Mutating a minibinder against a transcobalamin-like C-terminal domain-containing protein

Target sequence: MRTSKRSLLATTVIGATALVGTLFAGAAQAEPGVLAGPGISYVNLRIEGPDRTIFEGVVATRGHDVTTATGGTHRCDGTNNNTNPTPGPTPTAALDDAAKKKGFTWDGPYYKEFDDFLVARIADVSQTTKKFWNLAVDYKLPDVGGCQYQVKAGERVLWAYDGYDRPLLELDGPSSGEVGQPVVLKVTDGRNGQPVAGAAVGGATTDANGNATVTPTQTGRTCFKAEKAGTVRSDRHCVHVN

Starting binder: MLSKAKMFVLMTMGGPFSGLNKEEKKEFEKFLEEQEKTSPEEYREYFREMLKKIREEIKKEEE

Predicted starting complex, target first:
Amino acid sequence: MRTSKRSLLATTVIGATALVGTLFAGAAQAEPGVLAGPGISYVNLRIEGPDRTIFEGVVATRGHDVTTATGGTHRCDGTNNNTNPTPGPTPTAALDDAAKKKGFTWDGPYYKEFDDFLVARIADVSQTTKKFWNLAVDYKLPDVGGCQYQVKAGERVLWAYDGYDRPLLELDGPSSGEVGQPVVLKVTDGRNGQPVAGAAVGGATTDANGNATVTPTQTGRTCFKAEKAGTVRSDRHCVHVN
Amino acid sequence: MLSKAKMFVLMTMGGPFSGLNKEEKKEFEKFLEEQEKTSPEEYREYFREMLKKIREEIKKEEE
């Protein structure tokens, strides 16, 4: 959830206001006598389309029924196909909650035999016969579908279009910096930790060690994402510039 | 040896196939052949394309 720099990224984006809860009661749960709903988890979620990031942030979610136009309404709490004994948060329920939060839709058929959904479209991006929506948890393909997998604390969920054989970029760097002082950002392939040269980030390009240097000119929060042709766009990394 | 759940994952995410050993690729090929025969018509083209890909991968390993 918020145990990594990516959780900090999501928190910082949301924390530009009083909390994500400025949109929902979740953040307002600091109020006396208000209980967090049972089974609610904070999931780090990123959704990368071919041309843009559709969603990146922390989603307050639980395992719950989901409804698609094609597949109808079905349970999506990880007890699907008897995979887990009790309900919990799932990558597909997190996708569904992000869609509701941001006002986009997703769609796909339900497969009764597998008790799970194909995610065929997210927002305006539909699969083709060659390009599919891919699920990764901490950059690894899970062994079960997105309504069967239960997200563990600290795991990062990624839905990536055409992501199964392309590098899934990870962006790392310091959490703070100084005006006029160089900040080194590092780009790796999230699947194997190898450096990625030639990625564009912050107006710079990564070298053979995956490093790019940017020098901030303004105080405040500055956020970066790395891009390279033939790869999936990185997570967001933010630097507090003093 | 691929589980039914893992075959569903590969089928619905379009891969990756390169992480499968030769025997697993042949298991997945057989699974896709069954899905092509039994799936609604609108989904059969997806299975045909996946079959083409997995068969190319199997052929490369036999060389």
């Amino acid at each position: 959830m918020r145990t990594s720099k990516r959780s900090l990224l999501a928190t910082t984006v949301i924390g530009a206001t009083a909390l994500v809860g400025t949109l929902f009661a979740g953040a307002a749960q600091a109020e006396p006598g208000v209980l967090a709903g049972p089974g609610i988890s904070y999931v780090n979620l990123r959704i990368e389309g071919p041309d843009r990031t559709i969603f990146e942030g922390v989603v307050a979610t639980r395992g719950h029924d989901v409804t698609t136009a094609t597949g109808g309404t079905h349970r999506c709490d990880g007890t699907n196909n008897n995979t887990n004994p009790t309900p919990g948060p799932t990558p597909t329920a997190a996708l569904d909650d992000a869609a509701k939060k941001k006002g986009f839709t997703w769609d796909g058929p339900y497969y009764k035999e597998f008790d799970d959904f194909l995610v065929a479209r997210i927002a305006d991006v539909s699969q083709t016969t060659k390009k599919f929506w891919n699920l990764a948890v901490d950059y690894k393909l899970p062994d079960v579908g997105g309504c069967q997998y239960q997200v563990k604390a600290g795991e990062r969920v990624l839905w990536a279009y055409d992501g199964y054989d392309r590098p899934l970029l990870e962006l790392d760097g310091p959490s703070s910096g100084e005006v006029g002082q160089p900040v080194v950002l590092k780009v790796t392939d999230g699947r194997n930790g190898q450096p990625v040269a030639g990625a564009a980030v912050g107006g710079a390009t990564t070298d053979a060690n995956g490093n790019a240097t940017v020098t901030p000119t303004q105080t405040g929060r500055t956020c970066f994402k790395a891009e390279k042709a033939g790869t999936v766009r990185s997570d967001r990394h933010c630097v507090h510039v003093n | 040896m691929l589980s039914k759940a893992k075959m569903f994952v590969l089928m619905t995410m379009g891969g990756p196939f390169s992480g499968l050993n030769k025997e697993e690729k042949k298991e997945f090929e057989k699974f896709l052949e069954e899905q092509e025969k039994t799936s609604p018509e609108e989904y059969r083209e997806y299975f045909r394309e996946m079959l083409k890909k997995i068969r190319e991968e199997i052929k490369k390993e036999e060389e």

Every structure and binding outcome here came from computational prediction, and nothing was measured.

1. The mutation p.Tyr43Pro was predicted to be neutral, so the starting binder remained the template, the best design so far. In binder helix 3, Tyr43 had rested against target Pro109, whereas proline found no lasting partner. That contact apparently mattered little in this background.

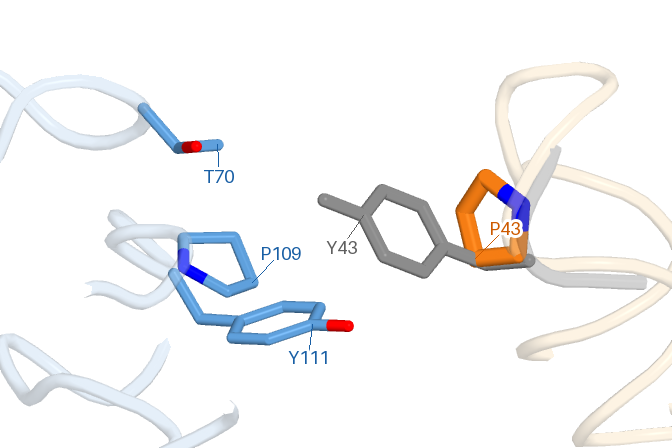
The p.Tyr43Pro site, with the old side chain in gray, the new one in orange and target Thr70, Pro109 and Tyr111 in blue. Throughout, dashed lines are the polar contacts of just the one model drawn; the text follows the consensus of the predictions, so the two can differ.

2. Predicted affinity rose with p.Glu42Pro, which was carried forward. Neither residue at this helix 3 position held a steady target contact. Elsewhere, binder Phe47 gained contacts with target Tyr111 and Leu118, while binder Lys4 and Phe8 lost target Phe114 and Gly145, respectively. Proline often suits the start of a helix and may have helped indirectly by repositioning this one.

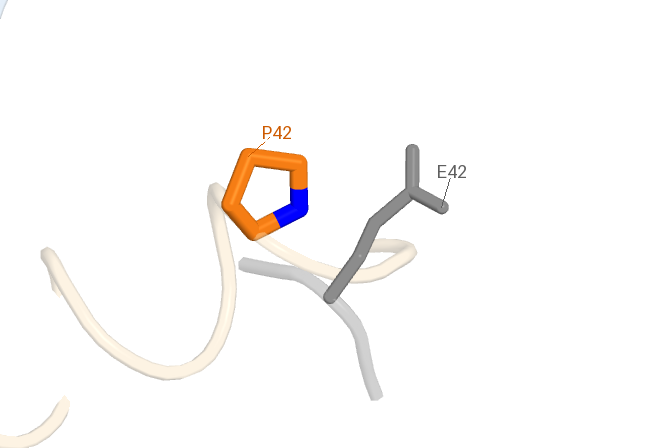
The p.Glu42Pro site, with no target residue near enough to draw.

3. Together, p.Tyr46Ala and p.Glu49His gave a better predicted binder, which became the template. In helix 3, Ala46 kept the tyrosine's contacts with target Thr129 and Phe132 but gave up Gln127 and Thr128. His49 retained target Thr129 and also reached Lys130. Target Tyr111 gained a hydrogen bond from binder Ser39 and lost its contact with binder Phe47. Neither mutation could be credited separately.

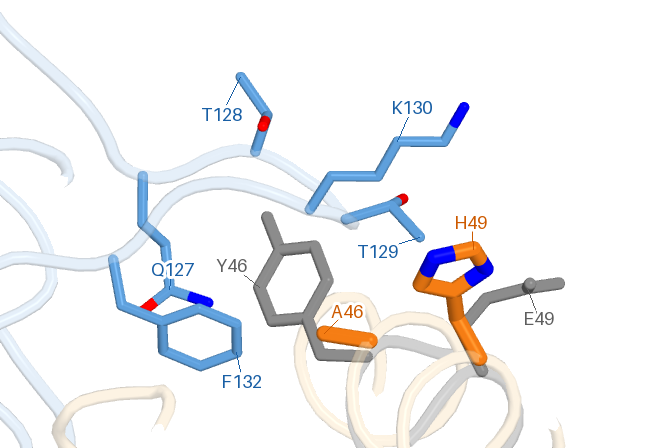
Mutations p.Tyr46Ala and p.Glu49His beside target Gln127, Thr128, Thr129, Lys130 and Phe132.

4. With p.Phe8Met and p.Glu45Arg, predicted affinity fell sharply, and the template was kept. Phe8 in binder helix 1 had nestled among target Tyr111, Phe114 and Asp116, while Glu45 in helix 3 only grazed target Thr129. The mutant could not be placed reliably, leaving its contacts unknown. Removing a ring from an aromatic cluster was a plausible cause, though not isolated.

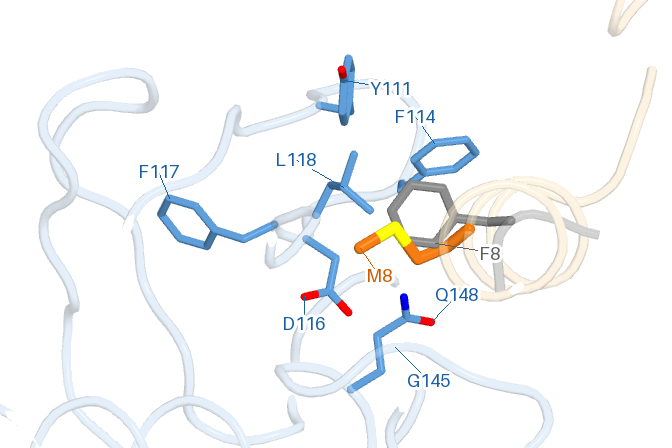
Mutation p.Phe8Met among target residues including Tyr111, Phe114 and Asp116.

5. The loop mutation p.Ser39Phe was predicted to be deleterious and was dropped. Serine's hydrogen bond to target Tyr111 gave way to simple packing against that residue. Helix 1 gained several contacts, although binder Met13 lost target Leu141. A small polar partner seemed to suit the tyrosine better here than a bulky ring.

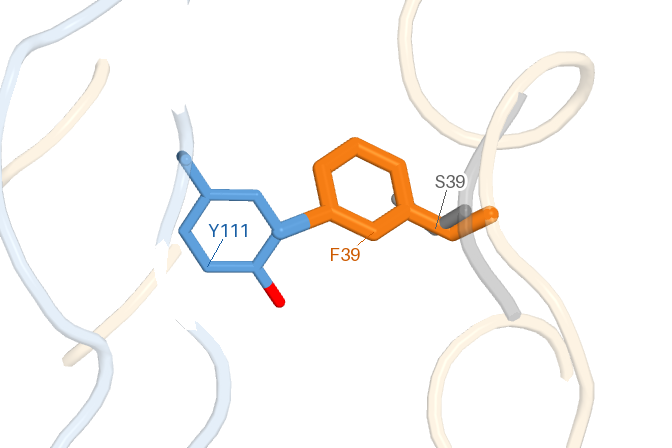
Mutation p.Ser39Phe next to target Tyr111.

6. Combining p.Thr12Ala and p.Met13Glu left predicted affinity about level, and the template stood. In helix 1, Ala12 still touched target Leu118. Glu13 kept methionine's contacts with target Asn134 and Leu135, lost Leu141 and added a hydrogen bond to the Leu135 backbone. That bond, with new contacts elsewhere along the helix, may have offset the lost hydrophobic packing.

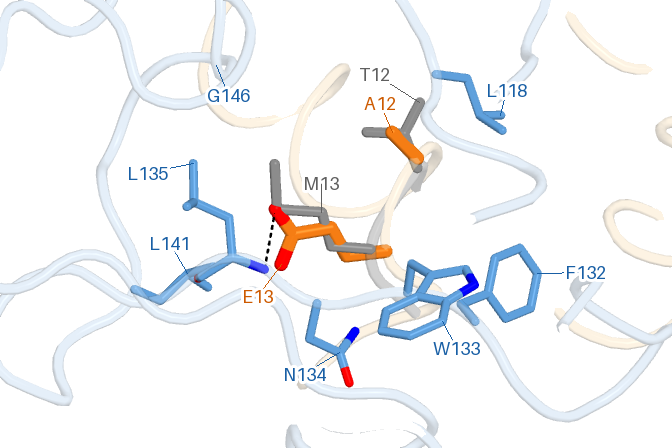
Mutations p.Thr12Ala and p.Met13Glu near target Leu118, Asn134, Leu135 and Leu141.

7. The pair p.Pro16Asp and p.Glu45Leu made a far poorer predicted binder and was discarded. In the binder loop, Asp16 kept proline's contact with target Tyr164 and added a hydrogen bond, while Leu45 leaned more fully on target Thr129. However, the salt bridges from binder Lys4 and Lys6 to target Glu113 and Asp143 disappeared, and binder Phe8 left target Tyr111. Losing the rigid proline may have shifted helix 1, at a cost outweighing the local gains.

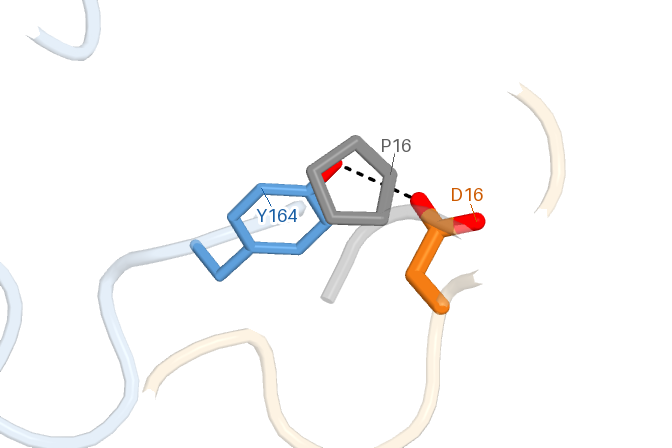
Mutation p.Pro16Asp by target Tyr164, with the old binder overlaid on the new pose.

8. Little change in affinity was expected from p.Met13Gln with p.Glu57Ala, and neither was retained. Like glutamate before it, binder Gln13 traded contact with target Leu141 for a hydrogen bond to the Leu135 backbone, suggesting that long polar side chains were tolerated here. Position 57 in helix 3 had no stable target contact either way, and binder Phe47 lost target Leu118.

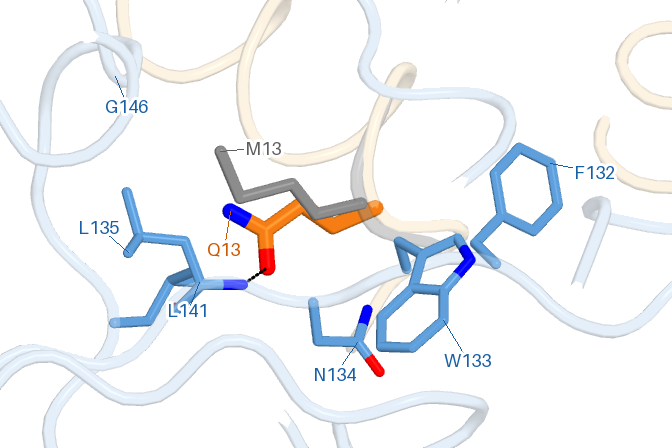
Mutation p.Met13Gln near target Asn134, Leu135 and Leu141.

9. A variant carrying p.Gln35Asp and p.Tyr43Pro was less likely to bind, by the model, and was set aside. Gln35 in helix 2 had brushed target Tyr111, Glu113 and Phe114, and aspartate put a negative charge near that glutamate. Binder Tyr43 by now touched target Pro109, Leu118, Ala120 and Gln127, of which proline kept only the first two. Repulsion, reduced packing or both could have been responsible.

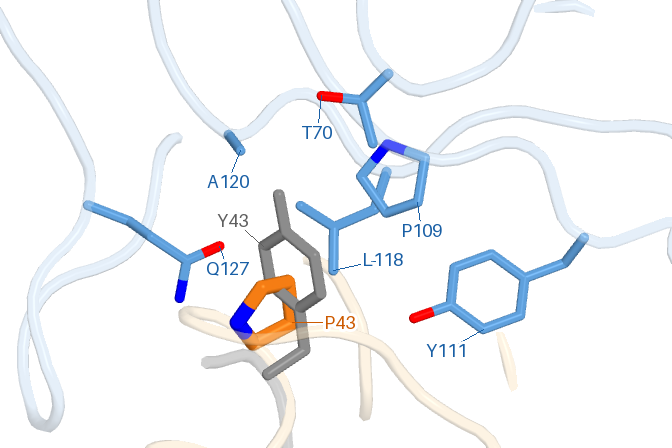
Mutation p.Tyr43Pro facing target Pro109, Leu118, Ala120 and Gln127.

10. The mutations p.Thr12Val and p.Tyr43Phe were predicted to be neutral together, leaving the template unchanged. Binder Val12 still met target Leu118, and Phe43 preserved the tyrosine's packing. Both changes removed a hydroxyl while roughly keeping the shape, so neither hydroxyl appeared essential.

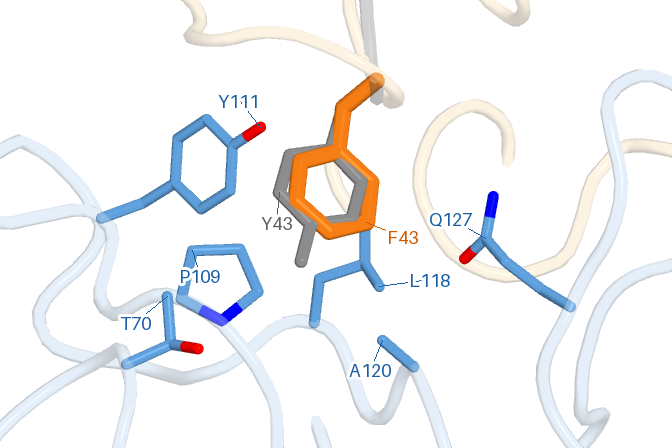
Mutation p.Tyr43Phe facing target Pro109, Leu118, Ala120 and Gln127.

11. Introducing p.Gln35Arg and p.Phe47Tyr was expected to reduce affinity, so the template stayed. Binder Arg35 replaced glutamine's glancing contacts with a salt bridge to target Glu113. Position 47 exchanged packing against target Leu118 for a hydrogen bond to Tyr111, which lost its bond to binder Ser39. The new hydroxyl may simply have displaced an existing partner, and the salt bridge did not rescue the pair.

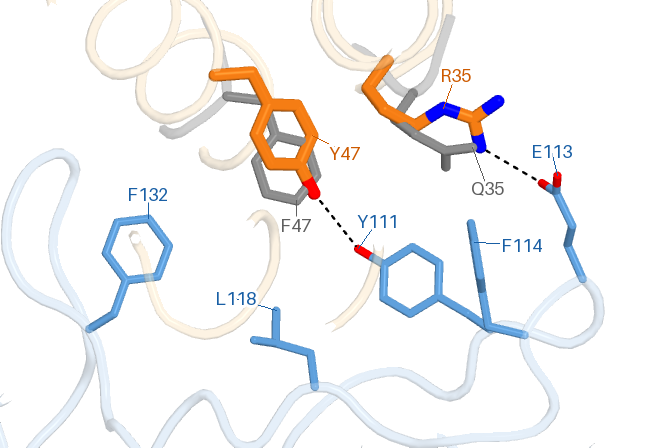
Mutations p.Gln35Arg and p.Phe47Tyr with target Tyr111, Glu113, Phe114, Leu118 and Phe132.

12. Predicted affinity dropped steeply with p.Lys4Val and p.Pro16Tyr, and both were rejected. In helix 1, Val4 lay against target Phe114 in place of lysine's salt bridge to Glu113. Binder Tyr16 reached target Asp165 as well as Tyr164. As in round 7, binder Lys6 lost target Asp143 and binder Phe8 lost target Tyr111, despite gains elsewhere. This again hinted that Pro16 helped position helix 1, although it was never mutated alone.

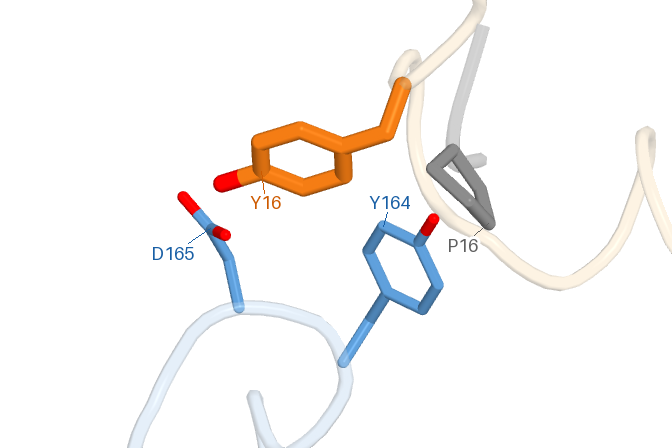
Mutation p.Pro16Tyr by target Tyr164 and Asp165, with the old binder overlaid on the new pose.

13. The combination of p.Lys4Gln and p.Ala46His was expected to enhance affinity and became the template. Binder Gln4 gave up the salt bridge to target Glu113 and only skimmed Phe114. Where alanine had touched target Thr129 and Phe132, His46 lay along the target loop from Gln127 to Thr129 and hydrogen-bonded to Gln127. Binder Phe47 moved from target Leu118 to Phe132. A polar ring plausibly suited this polar loop.

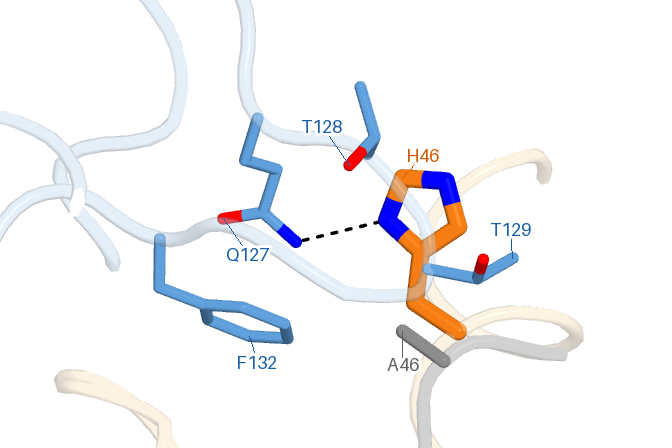
Mutation p.Ala46His beside target Gln127, Thr128, Thr129 and Phe132.

14. Pairing p.Tyr43Pro with p.His46Ala produced a poorer predicted binder, which was not kept. Binder Pro43 made only faint contact with the target where tyrosine had packed broadly. Ala46 lost the hydrogen bond to target Gln127 and returned to Thr129 and Phe132. Either change could have loosened the hold of helix 3.

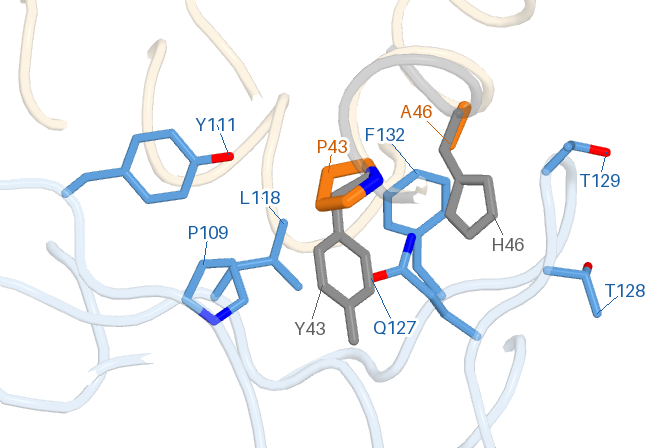
Mutations p.Tyr43Pro and p.His46Ala near target Pro109, Leu118, Gln127, Thr129 and Phe132.

15. On its own, p.His46Ala was predicted to be deleterious, so histidine stayed. Alanine again lost target Gln127 and Thr128, and binder Phe47 lost target Phe132. Contacts regained elsewhere did not compensate. This isolated histidine's advantage over alanine and suggested that it had contributed to the gain in round 13.

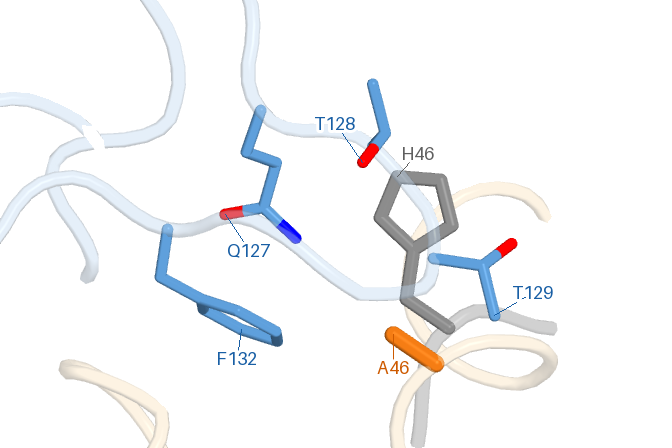
Mutation p.His46Ala beside target Gln127, Thr128, Thr129 and Phe132.

The best design came from round 13 and carried p.Lys4Gln, p.Glu42Pro, p.Tyr46His and p.Glu49His relative to the start. It was a far better predicted binder, with a confidently modelled interface.

Final binder: MLSQAKMFVLMTMGGPFSGLNKEEKKEFEKFLEEQEKTSPEPYREHFRHMLKKIREEIKKEEE

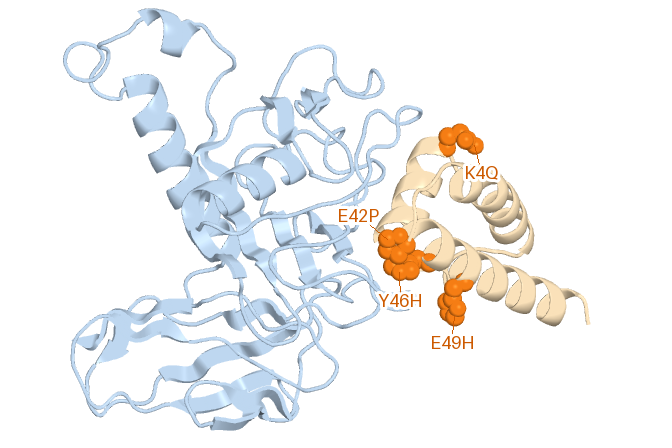
The final complex, with the target in pale blue, the binder in pale orange and side chains differing from the start as orange spheres.

The predictions favored a largely hydrophobic face on binder helix 1, with aromatic Phe8 against target Tyr111 and Phe114, and Val9 against target Leu141 and Val144. Flanking it, binder Lys6 paired with target Asp143 and binder Pro16 met target Tyr164. Single mutations supported small, polar Ser39 for target Tyr111, proline at binder position 42, and His46 for the target's Gln127 loop. Binder Tyr43 covered target Pro109 and Leu118, binder Phe47 and Met50 met target Phe132, and binder His49 touched target Thr129.

Within the pairs tried, the binder tolerated alanine or valine at 12, glutamate or glutamine at 13, and phenylalanine at 43. The predictions disfavored phenylalanine at 39 and alanine in place of His46. On weaker evidence from paired mutations, they also argued against replacing binder Phe8 or Pro16, adding a hydroxyl to binder Phe47, or placing an acid beside target Glu113.